The target is GrpE from Lachnospiraceae, a protein annotated as a molecular chaperone. The sequence used here may cover just one domain.

Target sequence: MSIPVMGNQQQKEMKTIRKRQITVKLSDADCDRLVDLCGRYNLGVGELLENFIGDLVGGTYSNGSDERAYAREWFERCWFSLQPEQTLLNHLLSWGYEPEDYLDMVDEIKDLRNQRKYVVNHPDEFTYPDEEKRSLKELVIDIEDALASMREDWHPEGKVHMSKEIRRIRKWKEEKQSLLE

Its site is a mostly helical surface, where acidic residues lie among nonpolar ones, with short loops at either end. A 71-residue minibinder meets it through its second helix.

Starting binder: MKLTDDEKEEIRLEFRRELFEVHKKFDKEFVELSEELRRTGSIESLFKLQRAHREFKRAVKRVARRYRRIL

Every structure and every effect on binding described here comes from computation, with no experiment behind it. Each round edits the binder and compares the result with the baseline, the best design so far.

## Round 1

Q: Would arginine 16 to lysine, glutamate 44 to aspartate and tyrosine 67 to arginine hurt how this binder sticks?

A: Yes, they are predicted to hurt, and the variant cannot be placed reliably. Of the original residues, only Glu44 touches the target steadily, resting on Phe126 and hydrogen-bonding to Thr127. The shorter aspartate may fall short, though this round cannot separate the edits.

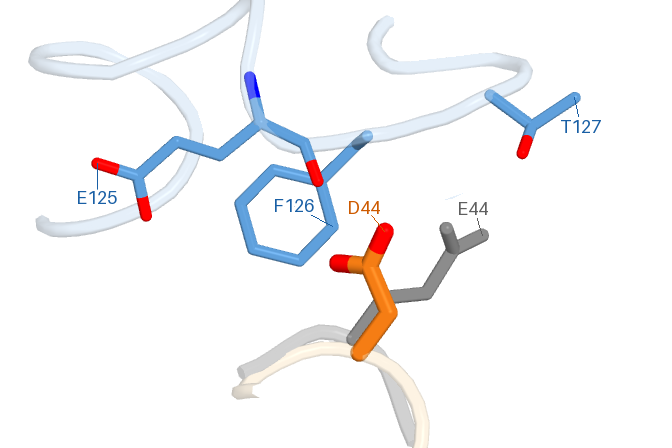
Glutamate 44 to aspartate, overlaid on the baseline pose, with the old side chain gray, the new one orange and target Glu125, Phe126 and Thr127 blue. The close-ups each come from a single predicted structure, whose polar contacts are dashed; the text counts only contacts that most of the models share.

## Round 2

Q: Is arginine 16 to valine, with isoleucine 43 to lysine and phenylalanine 47 to histidine, affinity-enhancing, affinity-reducing or neutral?

A: Affinity-reducing, by prediction, with no dependable bound structure. Binder Ile43 and Phe47 both lie against the target's aromatic Tyr118 and Phe126. Polar replacements probably suit that patch poorly, but no single edit can be blamed.

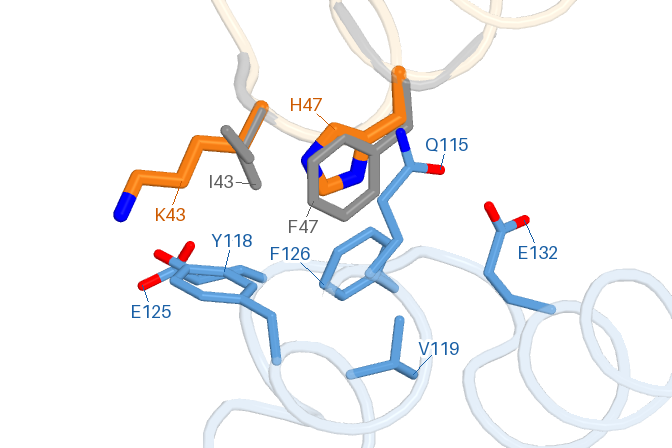
Isoleucine 43 to lysine and phenylalanine 47 to histidine, overlaid on the baseline pose near target Tyr118 and Phe126.

## Round 3

Q: Gain, loss or no change from lysine 61 to serine?

A: A predicted loss, leaving the binder's position uncertain. Lys61 forms salt bridges with target Asp101 and Asp104. Serine is uncharged and presumably too short to offer anything in exchange.

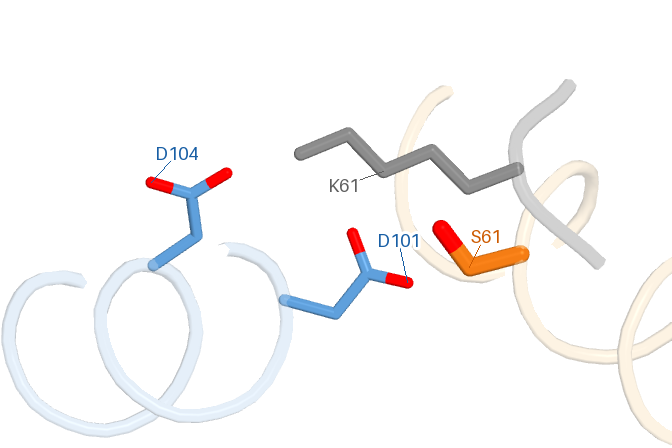
Lysine 61 to serine, with target Asp101 and Asp104.

## Round 4

Q: Is the tyrosine 67 to asparagine variant a stronger binder?

A: No, it is expected to bind about as well. Neither side chain makes lasting contact with the target. The starting design remains the baseline.

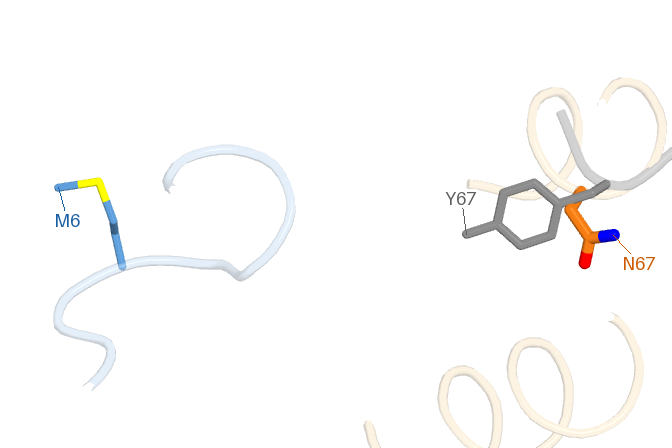
Tyrosine 67 to asparagine, with target Met6.

## Round 5

Q: Do arginine 58 to leucine, alanine 64 to lysine and arginine 68 to glutamine strengthen the binder's hold?

A: Yes, modelled binding strengthens, and all three edits enter the baseline. Position 58 trades a salt bridge with target Glu108 for nonpolar contact with Ile143. Position 68 gives up its bridge to target Glu98 and only grazes Gly96, while Lys64 finds no steady partner.

Nearby, binder Phe47 gains contact with target Val119, and binder Lys61 loses its bridge to Asp104. Leucine's packing is a plausible source of the improvement, but the credit belongs to the group.

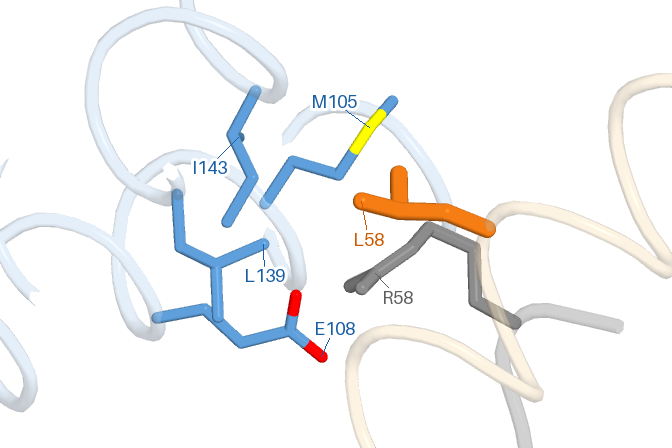
Arginine 58 to leucine, with target Met105, Glu108, Leu139 and Ile143.

## Round 6

Q: Would lysine 61 to tyrosine hurt how this binder sticks?

A: No, it should help a great deal, and it joins the baseline. Lysine pairs with target Asp101, whereas tyrosine settles against Met105 and Met150. Flexible, nonpolar methionines make good partners for an aromatic ring, and covering them probably outweighs the lost charge pair. That would also explain why little serine is no substitute.

Binder Leu58 now touches target Asp142, and binder Arg65 and Gln68 gain hydrogen bonds to Tyr97 and the Gly96 backbone, respectively.

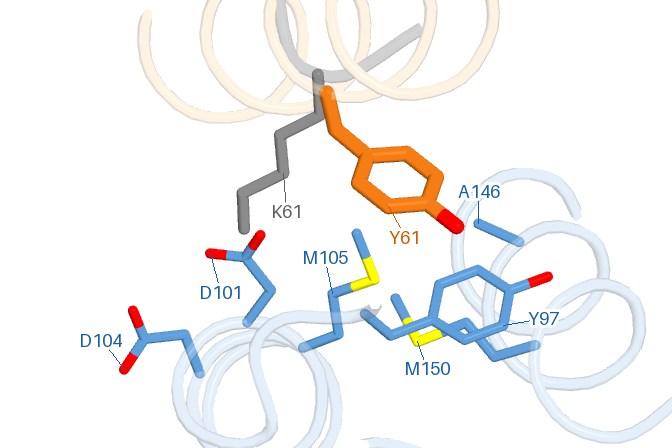
Lysine 61 to tyrosine, with target Asp101, Met105, Ala146 and Met150.

## Round 7

Q: Is arginine 51 to asparagine, with arginine 65 to glutamate and glutamine 68 to tryptophan, affinity-enhancing, affinity-reducing or neutral?

A: Affinity-reducing, as computed. Asn51 still touches target Leu139 but loses the salt bridge to Glu132. Glu65 hydrogen-bonds to target Ser149 in place of Trp95 and Tyr97. Trp68 rests on target Trp95 and Gly96 without glutamine's hydrogen bond. Losing those loop bonds, or shedding positive charge beside an acidic surface, could account for the drop.

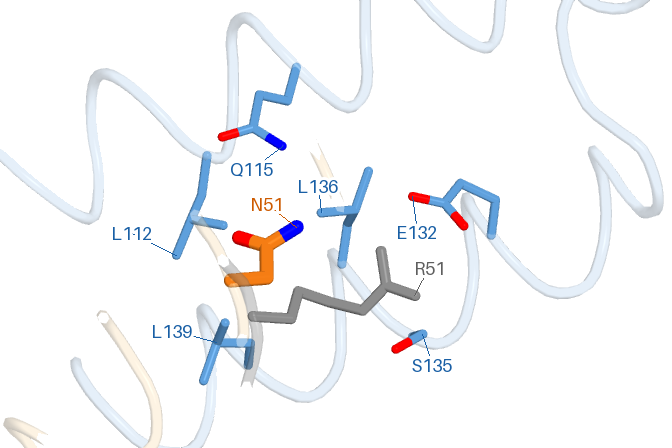
Arginine 51 to asparagine, with target Glu132, Ser135 and Leu139.

## Round 8

Q: Gain, loss or no change from glutamate 44 to methionine?

A: A large predicted loss. Methionine keeps the contact with target Phe126 but loses the hydrogen bonds to Thr127's side chain and backbone. Those bonds appear to matter more than any repulsion between Glu44 and the nearby target Glu132.

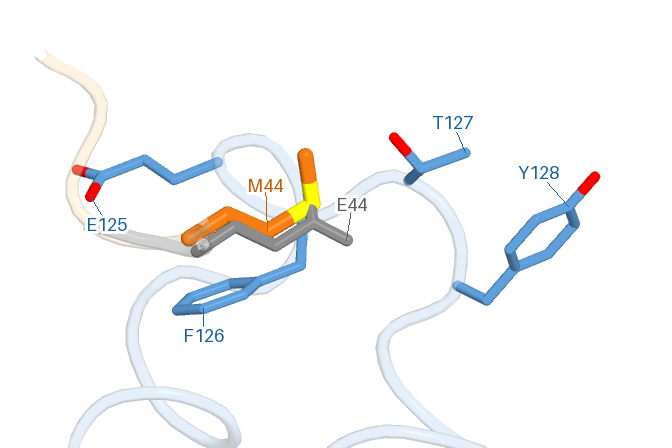
Glutamate 44 to methionine, with target Phe126, Thr127 and Tyr128.

## Round 9

Q: Do isoleucine 43 to lysine, glutamate 44 to phenylalanine and lysine 57 to aspartate make a stronger binder?

A: No, a much weaker one in the prediction, with no trustworthy placement. Position 43 puts charge by the target's aromatic patch, position 44 can no longer hydrogen-bond to Thr127, and position 57 faces its salt-bridge partner, target Glu108, with a like charge. Any of these might contribute.

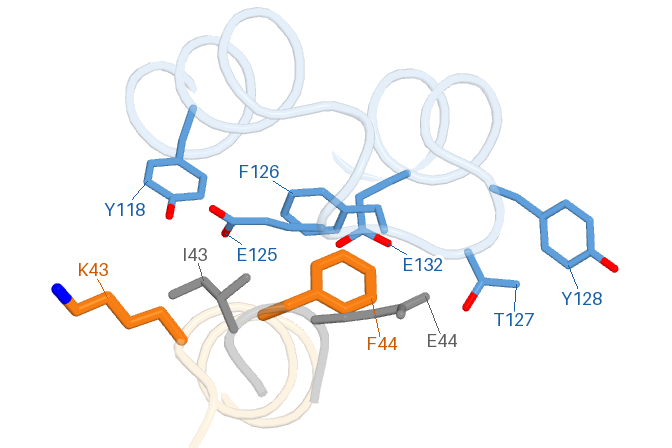
Isoleucine 43 to lysine and glutamate 44 to phenylalanine, overlaid on the baseline pose near target Tyr118, Phe126 and Thr127.

## Round 10

Q: Does leucine 58 to valine strengthen the binder's hold?

A: No, computed binding gets weaker. Leucine lies against target Asp142, while valine touches Ile143. That swap alone does not explain the result, though valine is smaller and generally less comfortable in a helix.

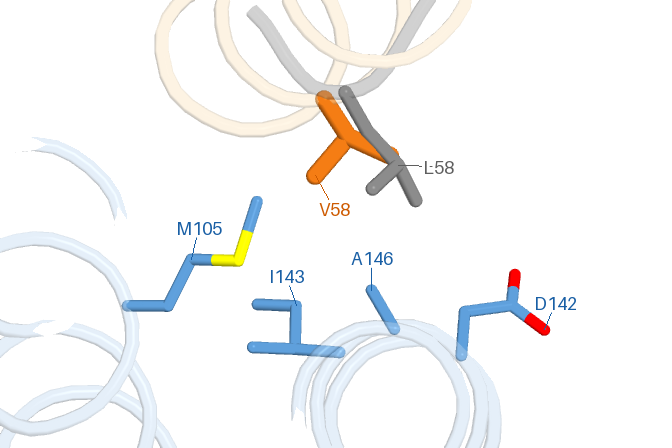
Leucine 58 to valine, with target Met105, Asp142, Ile143 and Ala146.

## Round 11

Q: Would glutamate 44 to leucine hurt how this binder sticks?

A: Yes, it is predicted to hurt badly, and no convincing complex emerges. Leucine's side chain cannot hydrogen-bond to target Thr127, which is the likely trouble.

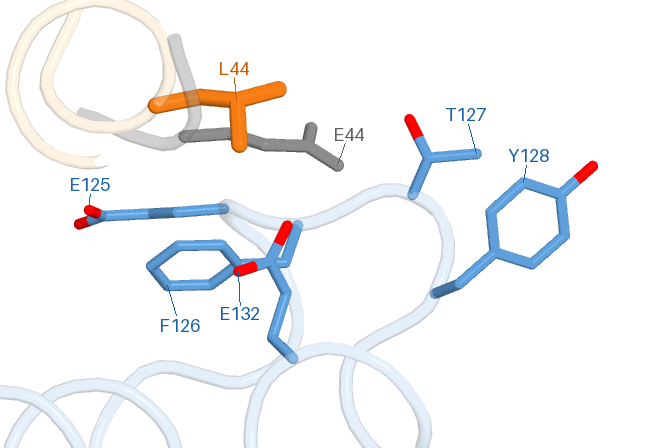
Glutamate 44 to leucine, with target Phe126, Thr127 and Glu132.

## Round 12

Q: Is phenylalanine 47 to glutamine affinity-enhancing, affinity-reducing or neutral?

A: Strongly affinity-reducing in the model, with the binding arrangement unresolved. Phe47 nestles among target Gln115, Tyr118, Val119 and Phe126. A flexible, polar glutamine probably cannot replace a broad ring in these largely nonpolar surroundings.

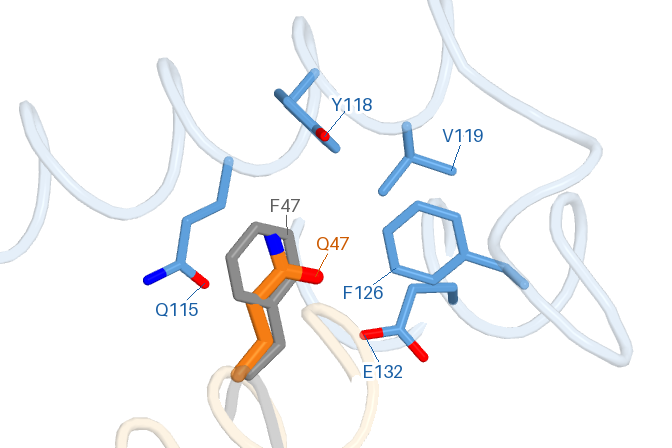
Phenylalanine 47 to glutamine, overlaid on the baseline pose near target Gln115, Tyr118, Val119 and Phe126.

## Round 13

Q: Gain, loss or no change from arginine 51 to glutamate, glutamate 55 to alanine and glutamine 68 to tyrosine?

A: A large computed loss, without a reliable pose. In the baseline, Arg51 pairs with target Glu132, Glu55 leans on Leu139, and Gln68 bonds to the Gly96 backbone. Reversing the charge at 51 could cause repulsion, but all three contacts are at stake together.

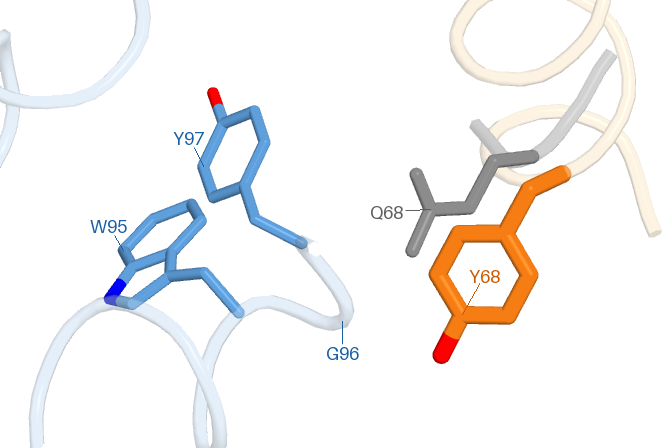
Glutamine 68 to tyrosine, overlaid on the baseline pose near target Trp95, Gly96 and Tyr97.

## Round 14

Q: Is the lysine 57 to arginine variant a stronger binder?

A: No, it should bind about as well. Both side chains form a salt bridge with target Glu108, so either positive group seems to serve. The baseline keeps lysine.

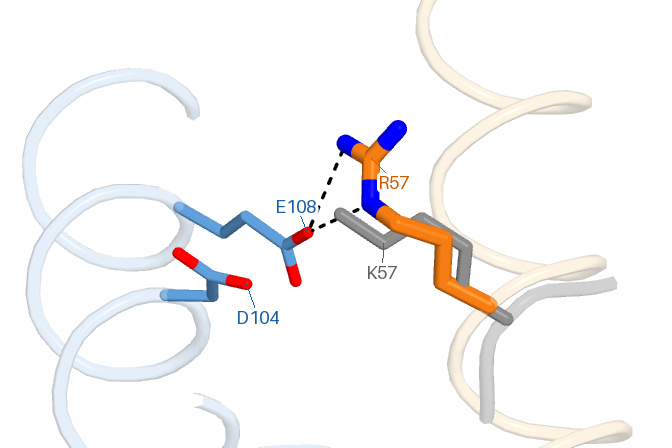
Lysine 57 to arginine, with target Asp104 and Glu108.

## Round 15

Q: Does leucine 58 to glutamate strengthen the binder's hold?

A: No, predicted binding gets far weaker, and the pose becomes doubtful. Leu58 touches target Asp142, so glutamate would likely press one acid against another while removing nonpolar surface.

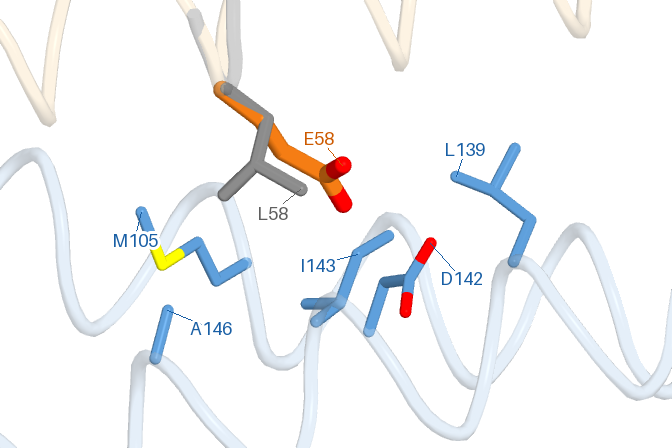
Leucine 58 to glutamate, overlaid on the baseline pose near target Leu139, Asp142 and Ile143.

## Round 16

Q: Would glutamate 44 to valine hurt how this binder sticks?

A: Yes, severely according to the prediction, which cannot settle on a bound position. Valine is short and nonpolar, so the hydrogen bonds to target Thr127 again look like the missing ingredient.

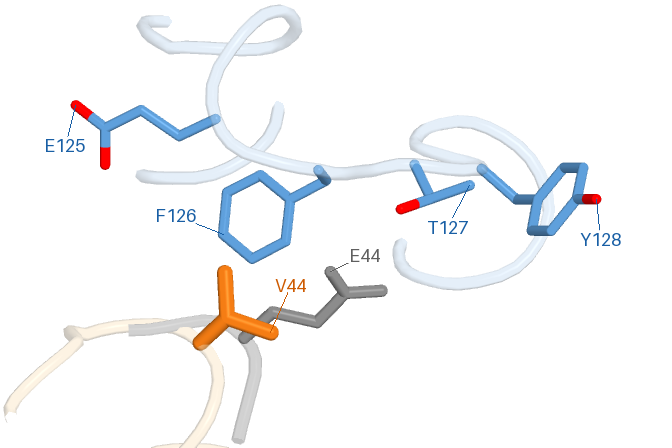
Glutamate 44 to valine, with target Phe126, Thr127 and Tyr128.

## Round 17

Q: Is arginine 51 to glutamine affinity-enhancing, affinity-reducing or neutral?

A: Neutral, as modelled, so the baseline keeps arginine. Glutamine gives up the bridge to target Glu132 but hydrogen-bonds to Ser135 and still touches Leu139. Binder Arg54 also shifts from target Asp111 to Glu108 and Gln115. The Glu132 bridge thus seems replaceable, which cautions against blaming round 7 on its loss alone.

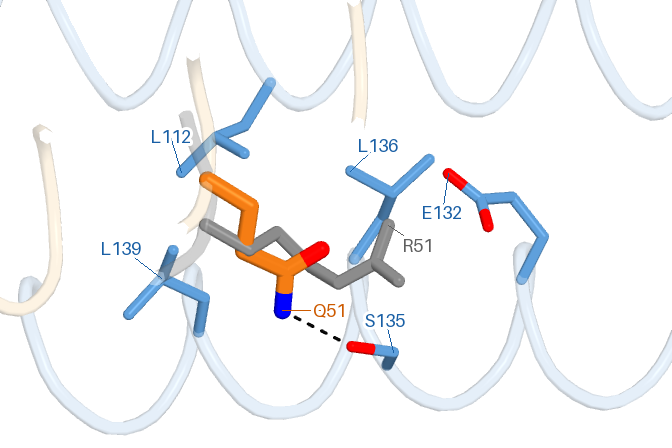
Arginine 51 to glutamine, with target Glu132, Ser135 and Leu139.

## Round 18

Q: Gain, loss or no change from arginine 54 to tyrosine?

A: A predicted gain, and the edit is kept. Arginine lies against target Glu108 and Leu112 and forms a salt bridge with Asp111. Tyrosine packs against all three and hydrogen-bonds to Asp111, so it may succeed by offering a flat surface while retaining a polar link. Binder Lys57 also gains a bridge to target Asp104, and binder Tyr61 reaches Ala146.

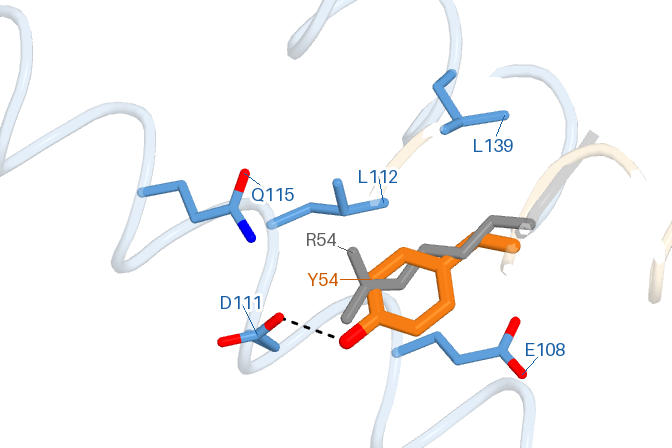
Arginine 54 to tyrosine, with target Glu108, Asp111 and Leu112.

## What this target wants

The round 18 design is the best overall, with a confidently modelled interface and far better predicted binding than the start. It carries Tyr54, Leu58, Tyr61, Lys64 and Gln68.

Final binder: MKLTDDEKEEIRLEFRRELFEVHKKFDKEFVELSEELRRTGSIESLFKLQRAHYEFKLAVYRVKRRYQRIL

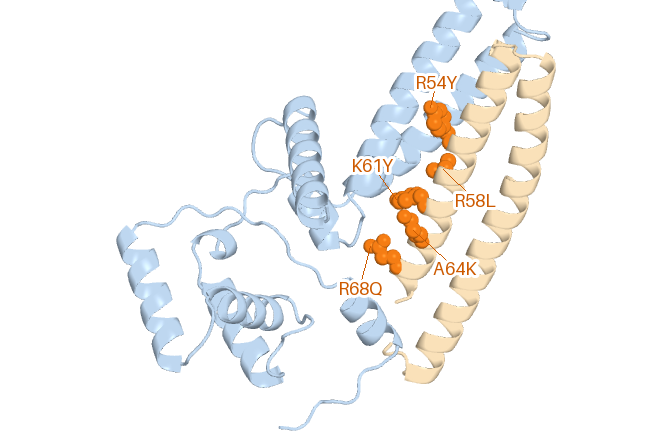
The final complex, with the target pale blue, the binder pale orange and the side chains changed from the start as orange spheres.

At one end of the binding helix, the predictions favor Glu44 to hydrogen-bond with target Thr127, and Phe47 against target Tyr118 and Phe126. Binder Ile43 shares that patch, though it is never edited alone. Farther along, they favor tyrosine at 54 by target Asp111 and Leu112, leucine at 58 by Asp142, and tyrosine at 61 on Met105 and Met150.

Polar side chains complete the interface. Position 51 accepts arginine or glutamine, and 57 lysine or arginine. In the final model, binder Lys64 pairs with target Glu98 and Asp101, while binder Arg65 and Gln68 hydrogen-bond to the target's Trp95 to Tyr97 stretch, although their separate worth is untested.

The predictions argue against nonpolar residues at 44, glutamine at 47, valine or glutamate at 58, and serine at 61. New acids facing the target's own also look risky. Yet acidic as this site is, the computed gains all come in rounds that trade a salt bridge for a leucine or tyrosine able to pack against it.